Swapping side chains on a minibinder for UPF0102 protein A3F90_02670

The target is the bacterial UPF0102 protein A3F90_02670.

Target sequence: MQTQKQVVGREGEEIAEDYLKKKGFRMVERNYRCRGGEVDLIALDRRVIVFVEVKARNDASFGSPLESVHRRKQQRMTRAALIFLSEHKLHHREARFDVVGISFTAGAPVVEHIQNAFEVAW

Starting binder sequence: NEEEDEDPNSPKFQRGELKEFKKRAKKLRKELKKEAKASGYSLEEVLKSNPLFQMLKQAVEQYEAALAAQ

Backbone model:
């Protein structure tokens, strides 16, 4: 049985992917997992490899968008990025971490894209 | 060990990460040395400009510092 959070998260990832494609990103990977690491979406923004955290919420709360990516999650995304770049021989590419926030309020979903949302985390 | 991400501050977890990232950095350094030779750039220049190598070096330095502080 899926909770409302799980359904919103899954729909949010689809919305984020469509948003990024419309911005000209090429999608590379979804739900990448490795030992001790994970990334919701991996995309190309021209020559830059972009590791994306998708955040979906049911309200337009003005919480802390930057702090909403826990340090442990930042660490897991960083680890995944290092492994992904190494395994796929992408060592010549610049990389960055973005957040795509999706708010499911009373109207159509609202998308917010924060580029360079955090630096590598250890 | 399937629960190592529960305590990223443990010395055991940090030693494992240090070993893994050193191994990856060493492998990448060998590859970049070949590239430097082929391109005519010094190894120092190639290492300094390589985004992944700099990330791996930073990872190694951070884990070394964390273990030294134990």
């Amino acid at each position: 049985m899926q909770t409302q959070k799980q359904v919103v998260g899954r729909e949010g990832e689809e919305i984020a992917e469509d948003y990024l494609k419309k911005k000209g990103f090429r999608m590379v990977e979804r739900n990448y997992r490795c030992r001790g690491g994970e990334v919701d979406l991996i995309a190309l923004d021209r020559r830059v490899i972009v590791f994306v955290e998708v955040k979906a919420r049911n309200d337009a709360s003005f919480g802390s968008p930057l702090e909403s990516v826990h340090r442990r999650k930042q660490q897991r995304m960083t680890r995944a990025a290092l492994i992904f770049l190494s395994e796929h021989k992408l060592h010549h590419r610049e990389a960055r971490f973005d957040v795509v926030g999706i708010s499911f309020t009373a109207g159509a979903p609202v998308v917010e894209h924060i580029q360079n949302a955090f630096e590598v985390a250890w | 060990n399937e629960e190592e991400d529960e305590d990223p501050n443990s010395p055991k977890f940090q030693r494992g990460e240090l070993k893994e990232f050193k191994k990856r950095a060493k492998k990448l350094r060998k590859e970049l040395k070949k590239e430097a030779k082929a391109s005519g750039y010094s190894l120092e220049e190639v290492l300094k400009s390589n985004p992944l190598f700099q990330m791996l070096k930073q990872a190694v330095e951070q884990y070394e510092a964390a273990l030294a502080a134990q």

Every structure and change in binding described here is a computed prediction, not a measurement.

Round 1. The starting binder is the first incumbent, the best design so far. What does L28D, in its helix 2, do?

Prediction: The swap is expected to hurt and is dropped. Binder Leu28 rests against target His91, whereas Asp28 cannot be placed with confidence. A short, charged side chain probably makes a poor substitute for that nonpolar contact.

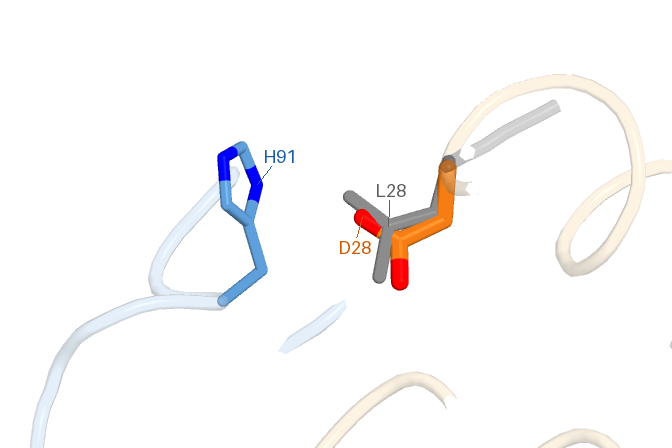
L28D beside target His91, with the old side chain gray, the new one orange and the target blue. Each close-up shows one of several predicted models, with close polar atoms joined by dashes; the text follows the consensus of the predictions, so the two can differ.

Round 2. How does L32Q, one turn along the same helix, compare with the incumbent?

Prediction: This variant is predicted to bind more weakly, so Leu32 stays. The leucine only grazes target His91 and His92, and the glutamine's placement is uncertain. So little contact does not readily explain the loss.

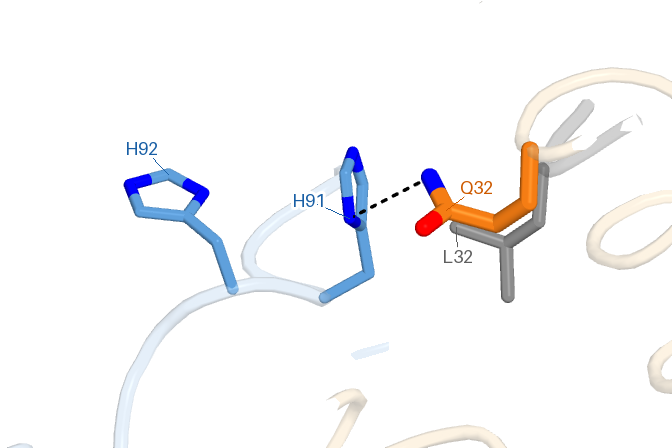
L32Q with target His91 and His92.

Round 3. What if L28F puts an aromatic ring on helix 2?

Prediction: Weaker binding is expected, and the incumbent stands. Leucine's contact with target His91 gives way to an unreliable pose. With both aspartate and phenylalanine faring worse, the site seems to need leucine's size and shape as well as its nonpolar character.

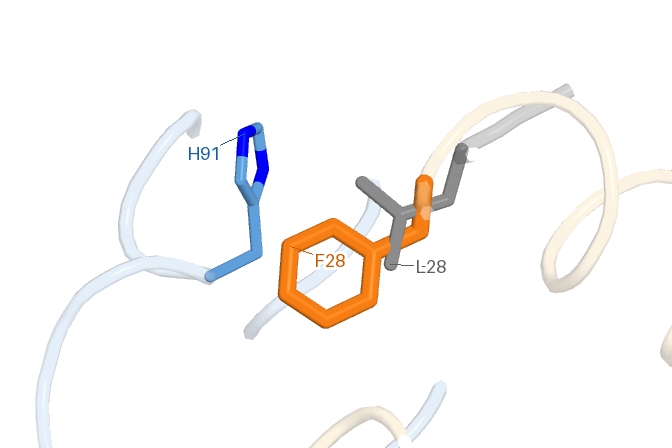
L28F with target His91.

Round 4. What follows from N50R, in the binder loop before helix 4?

Prediction: The swap is expected to hurt badly and is discarded. Binder Asn50 hydrogen-bonds to the backbone of target His91, while no dependable arrangement emerges for Arg50. A backbone partner has little freedom to move, so the much longer arginine may simply not fit.

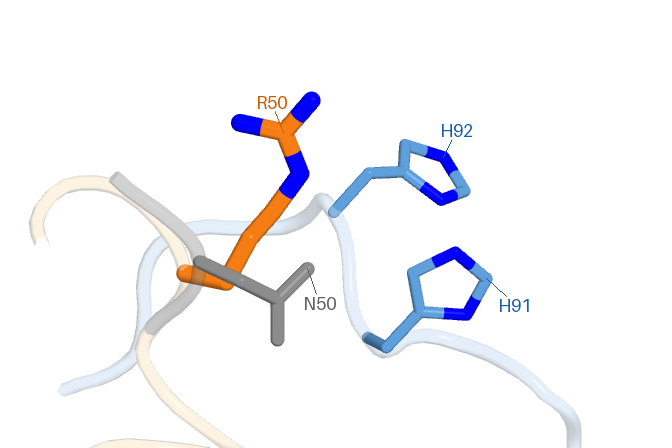
N50R with target His91 and His92.

Round 5. Does Q62V, in helix 4, change anything?

Prediction: Binding is expected to stay about the same, and the incumbent remains. Valine lies against target Trp122 as glutamine does, apparently to no extra benefit. Elsewhere, binder Glu17 and Arg24 lose their packing against target Arg79 and Ile83, respectively.

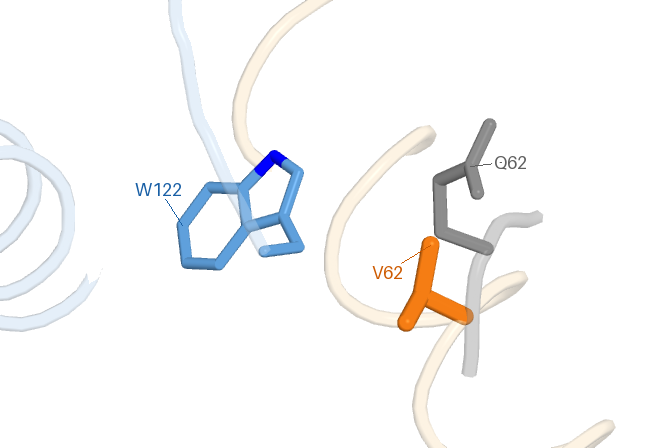
Q62V with target Trp122.

Round 6. R24I removes a positive charge from helix 2. How does the design fare?

Prediction: It is predicted to bind about as tightly as the incumbent and is not kept. Binder Arg24 packs against target Ile83 and forms a salt bridge with Glu87, while Ile24 merely brushes Ile83 and Ser86. The salt bridge therefore appears dispensable.

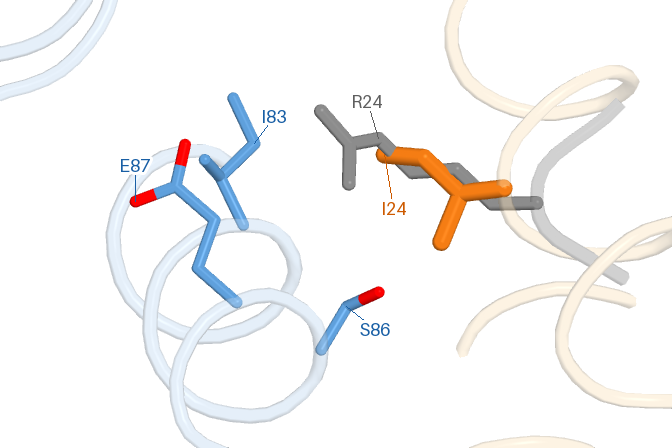
R24I with target Ile83, Ser86 and Glu87.

Round 7. What is the effect of D5Y, in helix 1?

Prediction: No real change is expected, so Asp5 stays. Neither side chain keeps a lasting contact with the target, which probably explains why such different chemistry matters so little.

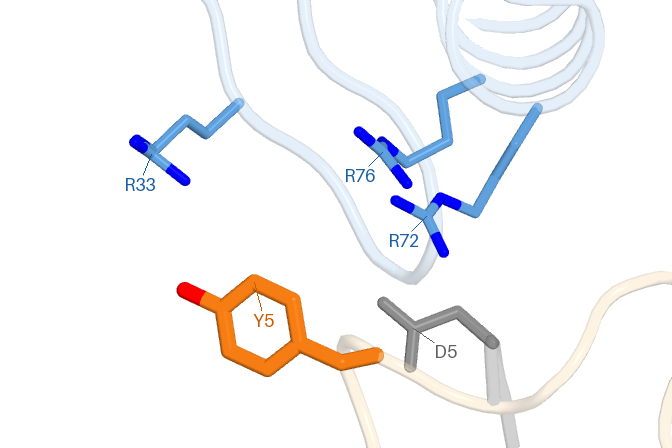
D5Y with target Arg33, Arg72 and Arg76.

Round 8. What happens when R24E reverses a charge on helix 2?

Prediction: The variant is predicted to bind more weakly and is set aside. Arginine's contacts with target Ile83 and Glu87 are exchanged for an uncertain pose. Since isoleucine gives up the salt bridge at no evident cost, repulsion from Glu87 is a plausible cause.

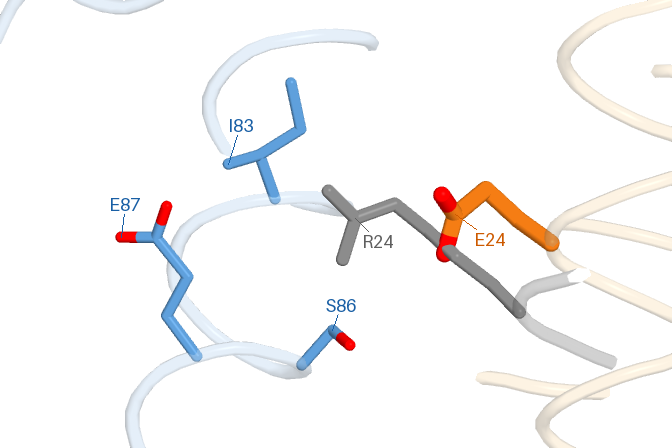
R24E with target Ile83, Ser86 and Glu87.

Round 9. M55L trades one nonpolar side chain for another in helix 4. What results?

Prediction: The swap is expected to help, and this design becomes the incumbent. Like methionine, Leu55 sits against target Leu82 and Val120. Binder Phe13 also gains contact with target Arg79, and binder Pro51 with target His92. The less flexible leucine may fill this hydrophobic patch while giving up less freedom of movement.

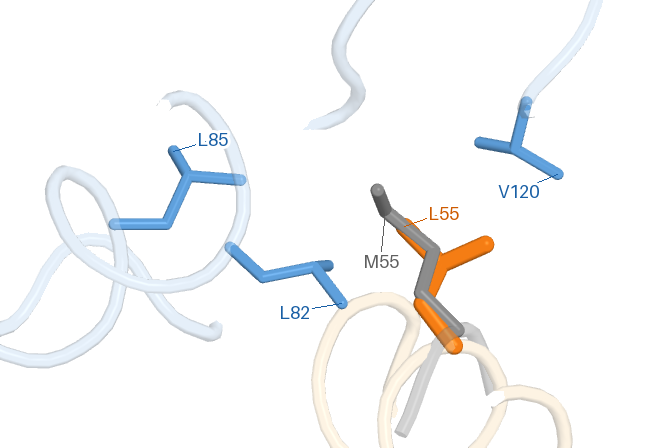
M55L with target Leu82, Leu85 and Val120.

Round 10. With Leu55 in place, what does Q62F do in helix 4?

Prediction: The design is predicted to bind far more tightly and takes over as incumbent. Phe62 keeps glutamine's partner, target Trp122, and binder Tyr63 now meets that ring too. Valine brought no gain here, which suggests that a broad aromatic face is what suits the tryptophan. The gain comes even though binder Pro8 loses contact with target Arg72, Phe13 with target Arg79, and Glu17 its salt bridge to target Arg35.

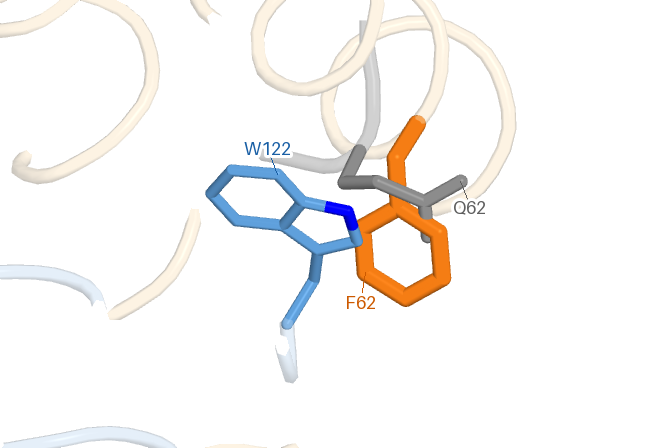
Q62F with target Trp122.

Round 11. How does R24L, in helix 2, affect an incumbent carrying Leu55 and Phe62?

Prediction: It is expected to hurt, so Arg24 remains. Leu24 packs against target Ile83 and Ser86 but cannot pair with Glu87. Binder Glu17 and Phe21 gain contact with target Arg79, while binder Pro51 parts from target His92, Arg93 and Glu94. Isoleucine was tolerated, albeit in an earlier incumbent, so this rearrangement may matter more than the missing charge.

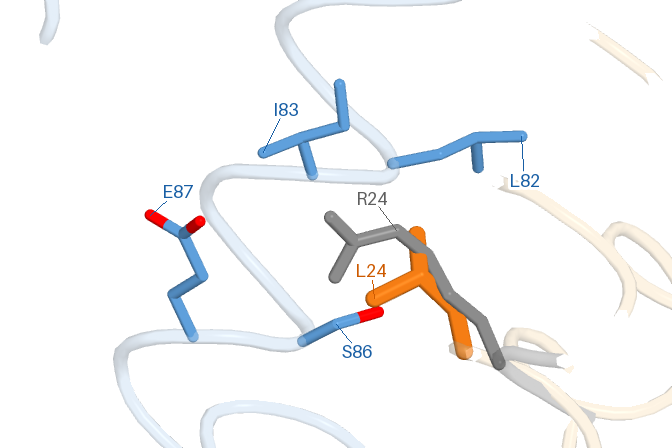
R24L with target Leu82, Ile83, Ser86 and Glu87.

Round 12. What comes of S42T, in a binder loop?

Prediction: Expected binding is essentially unchanged, and the swap is not adopted. Neither serine nor threonine touches the target steadily. Binder Glu17 picks up packing against target Arg79, without evident benefit.

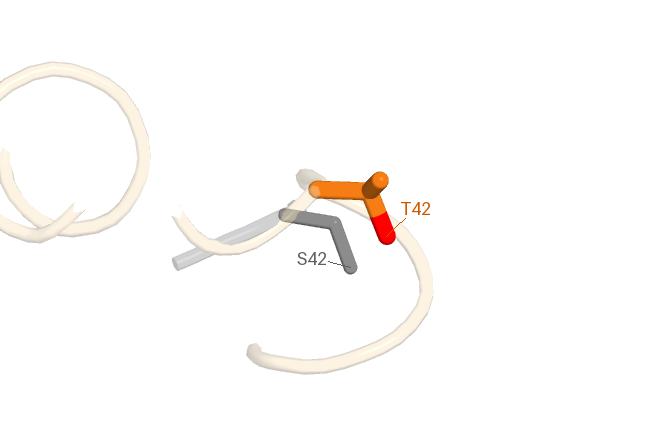
S42T, with no target residue close enough to be drawn.

Round 13. A59V enlarges a side chain in helix 4. What is the outcome?

Prediction: The swap is expected neither to help nor to hurt, leaving Ala59 in place. Both residues contact target Trp122, and binder Phe21 gains contact with target Arg79. There seems to be room for the added bulk but no reward for it.

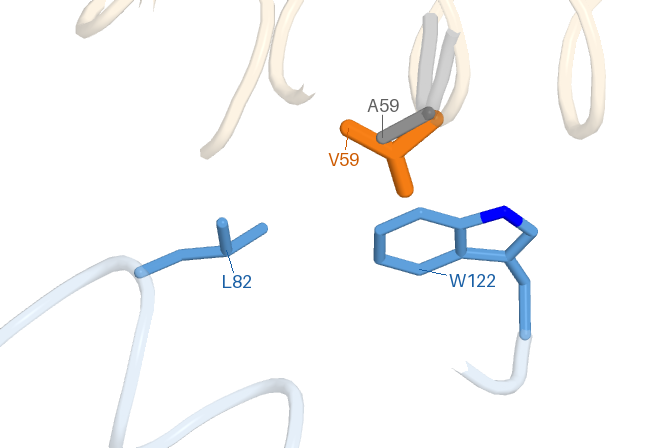
A59V with target Leu82 and Trp122.

Round 14. What about P51T, at the start of helix 4?

Prediction: Far weaker binding is predicted, and the incumbent holds. Binder Pro51 lies against target His92, Arg93 and Glu94, whereas Thr51 has no stable partner. Binder Asn50 also loses its packing against target His91, though Phe21 gains some against target Arg79. Proline's rigid ring may both supply a contact surface and position its neighbor.

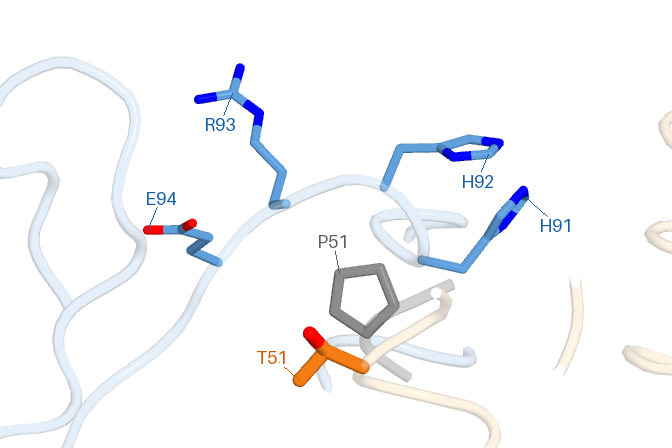
P51T with target His91, His92, Arg93 and Glu94.

Round 15. How does R24H, in helix 2, compare with the incumbent?

Prediction: This variant is predicted to bind more tightly and becomes the incumbent. Arginine's salt bridge goes, but His24 keeps the contact with target Ile83, packs against Ser86 and Glu87, and hydrogen-bonds to Ser86. A compact ring that both packs and bonds may suit this partly polar spot better than isoleucine, leucine or glutamate. Elsewhere, binder Phe13 gains contact with target Gly36 and Arg79, and binder Glu17 with Arg79. Binder Asn50 loses packing against target His91, and Pro51 against target His92 and Arg93.

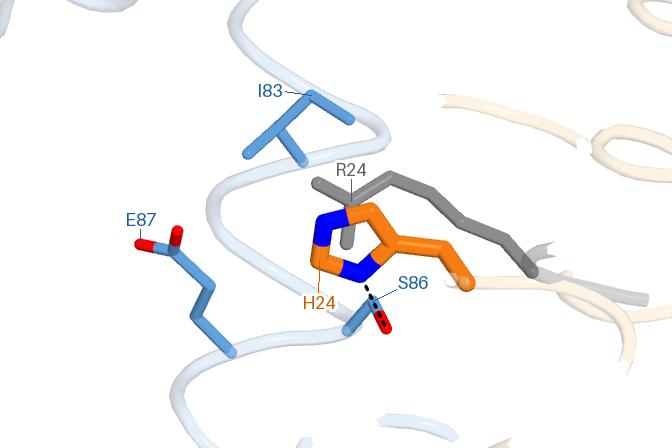
R24H with target Ile83, Ser86 and Glu87.

Round 16. With His24 carried forward, what does F13D do in helix 2?

Prediction: The swap is expected to hurt and is dropped. Binder Phe13 leans on target Gly36 and Arg79, while Asp13 makes no persistent contact, although binder Glu17 gains packing against target Arg35. The ring's broad surface seems more useful here than a charge opposite to arginine's.

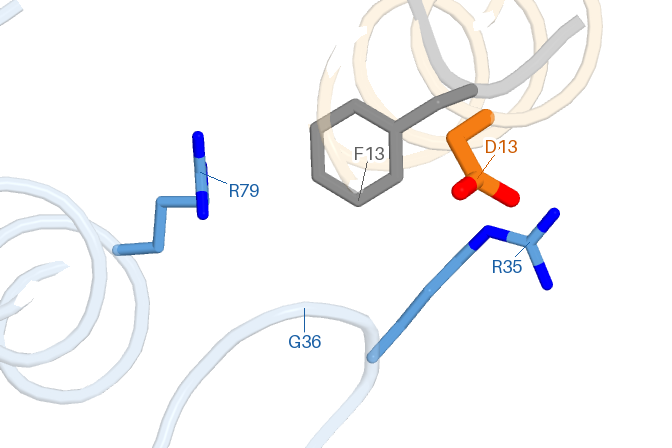
F13D with target Arg35, Gly36 and Arg79.

The best design overall carries R24H, M55L and Q62F. It is predicted to bind far more tightly than the starting binder, and its interface is modelled with confidence.

Final binder sequence: NEEEDEDPNSPKFQRGELKEFKKHAKKLRKELKKEAKASGYSLEEVLKSNPLFQLLKQAVEFYEAALAAQ

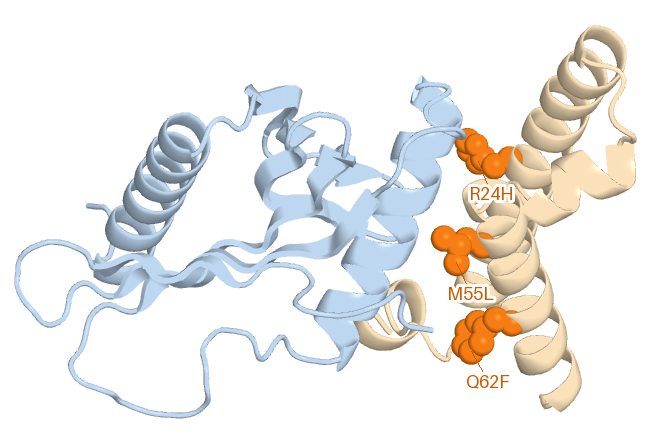
The final complex, with the target pale blue, the binder pale orange and the side chains changed by R24H, M55L and Q62F as orange spheres.

The predictions favor a binder that covers the target's hydrophobic surface around Leu82, Val120 and Trp122. Binder Phe21, Leu52, Leu55 and Leu56 gather on target Leu82, with leucine preferred to methionine at 55. Target Trp122 is best served by an aromatic ring at binder position 62, with either alanine or valine at 59.

Around that center, they favor histidine at binder position 24 to pack and hydrogen-bond at target Ser86, and phenylalanine at 13 against target Gly36 and Arg79. Near the target's His91 loop, they favor keeping binder Leu28, Leu32, Asn50 and Pro51, although the proline was tested before R24H loosened its contacts. Binder Glu35 hydrogen-bonds to target His91 and His92, and binder Glu17 pairs with target Arg35, but neither was varied.

The swaps to avoid, on these predictions, are above all arginine at binder position 50 and threonine at 51, followed by aspartate at 13 or 28, phenylalanine at 28, glutamine at 32, and glutamate or leucine at 24.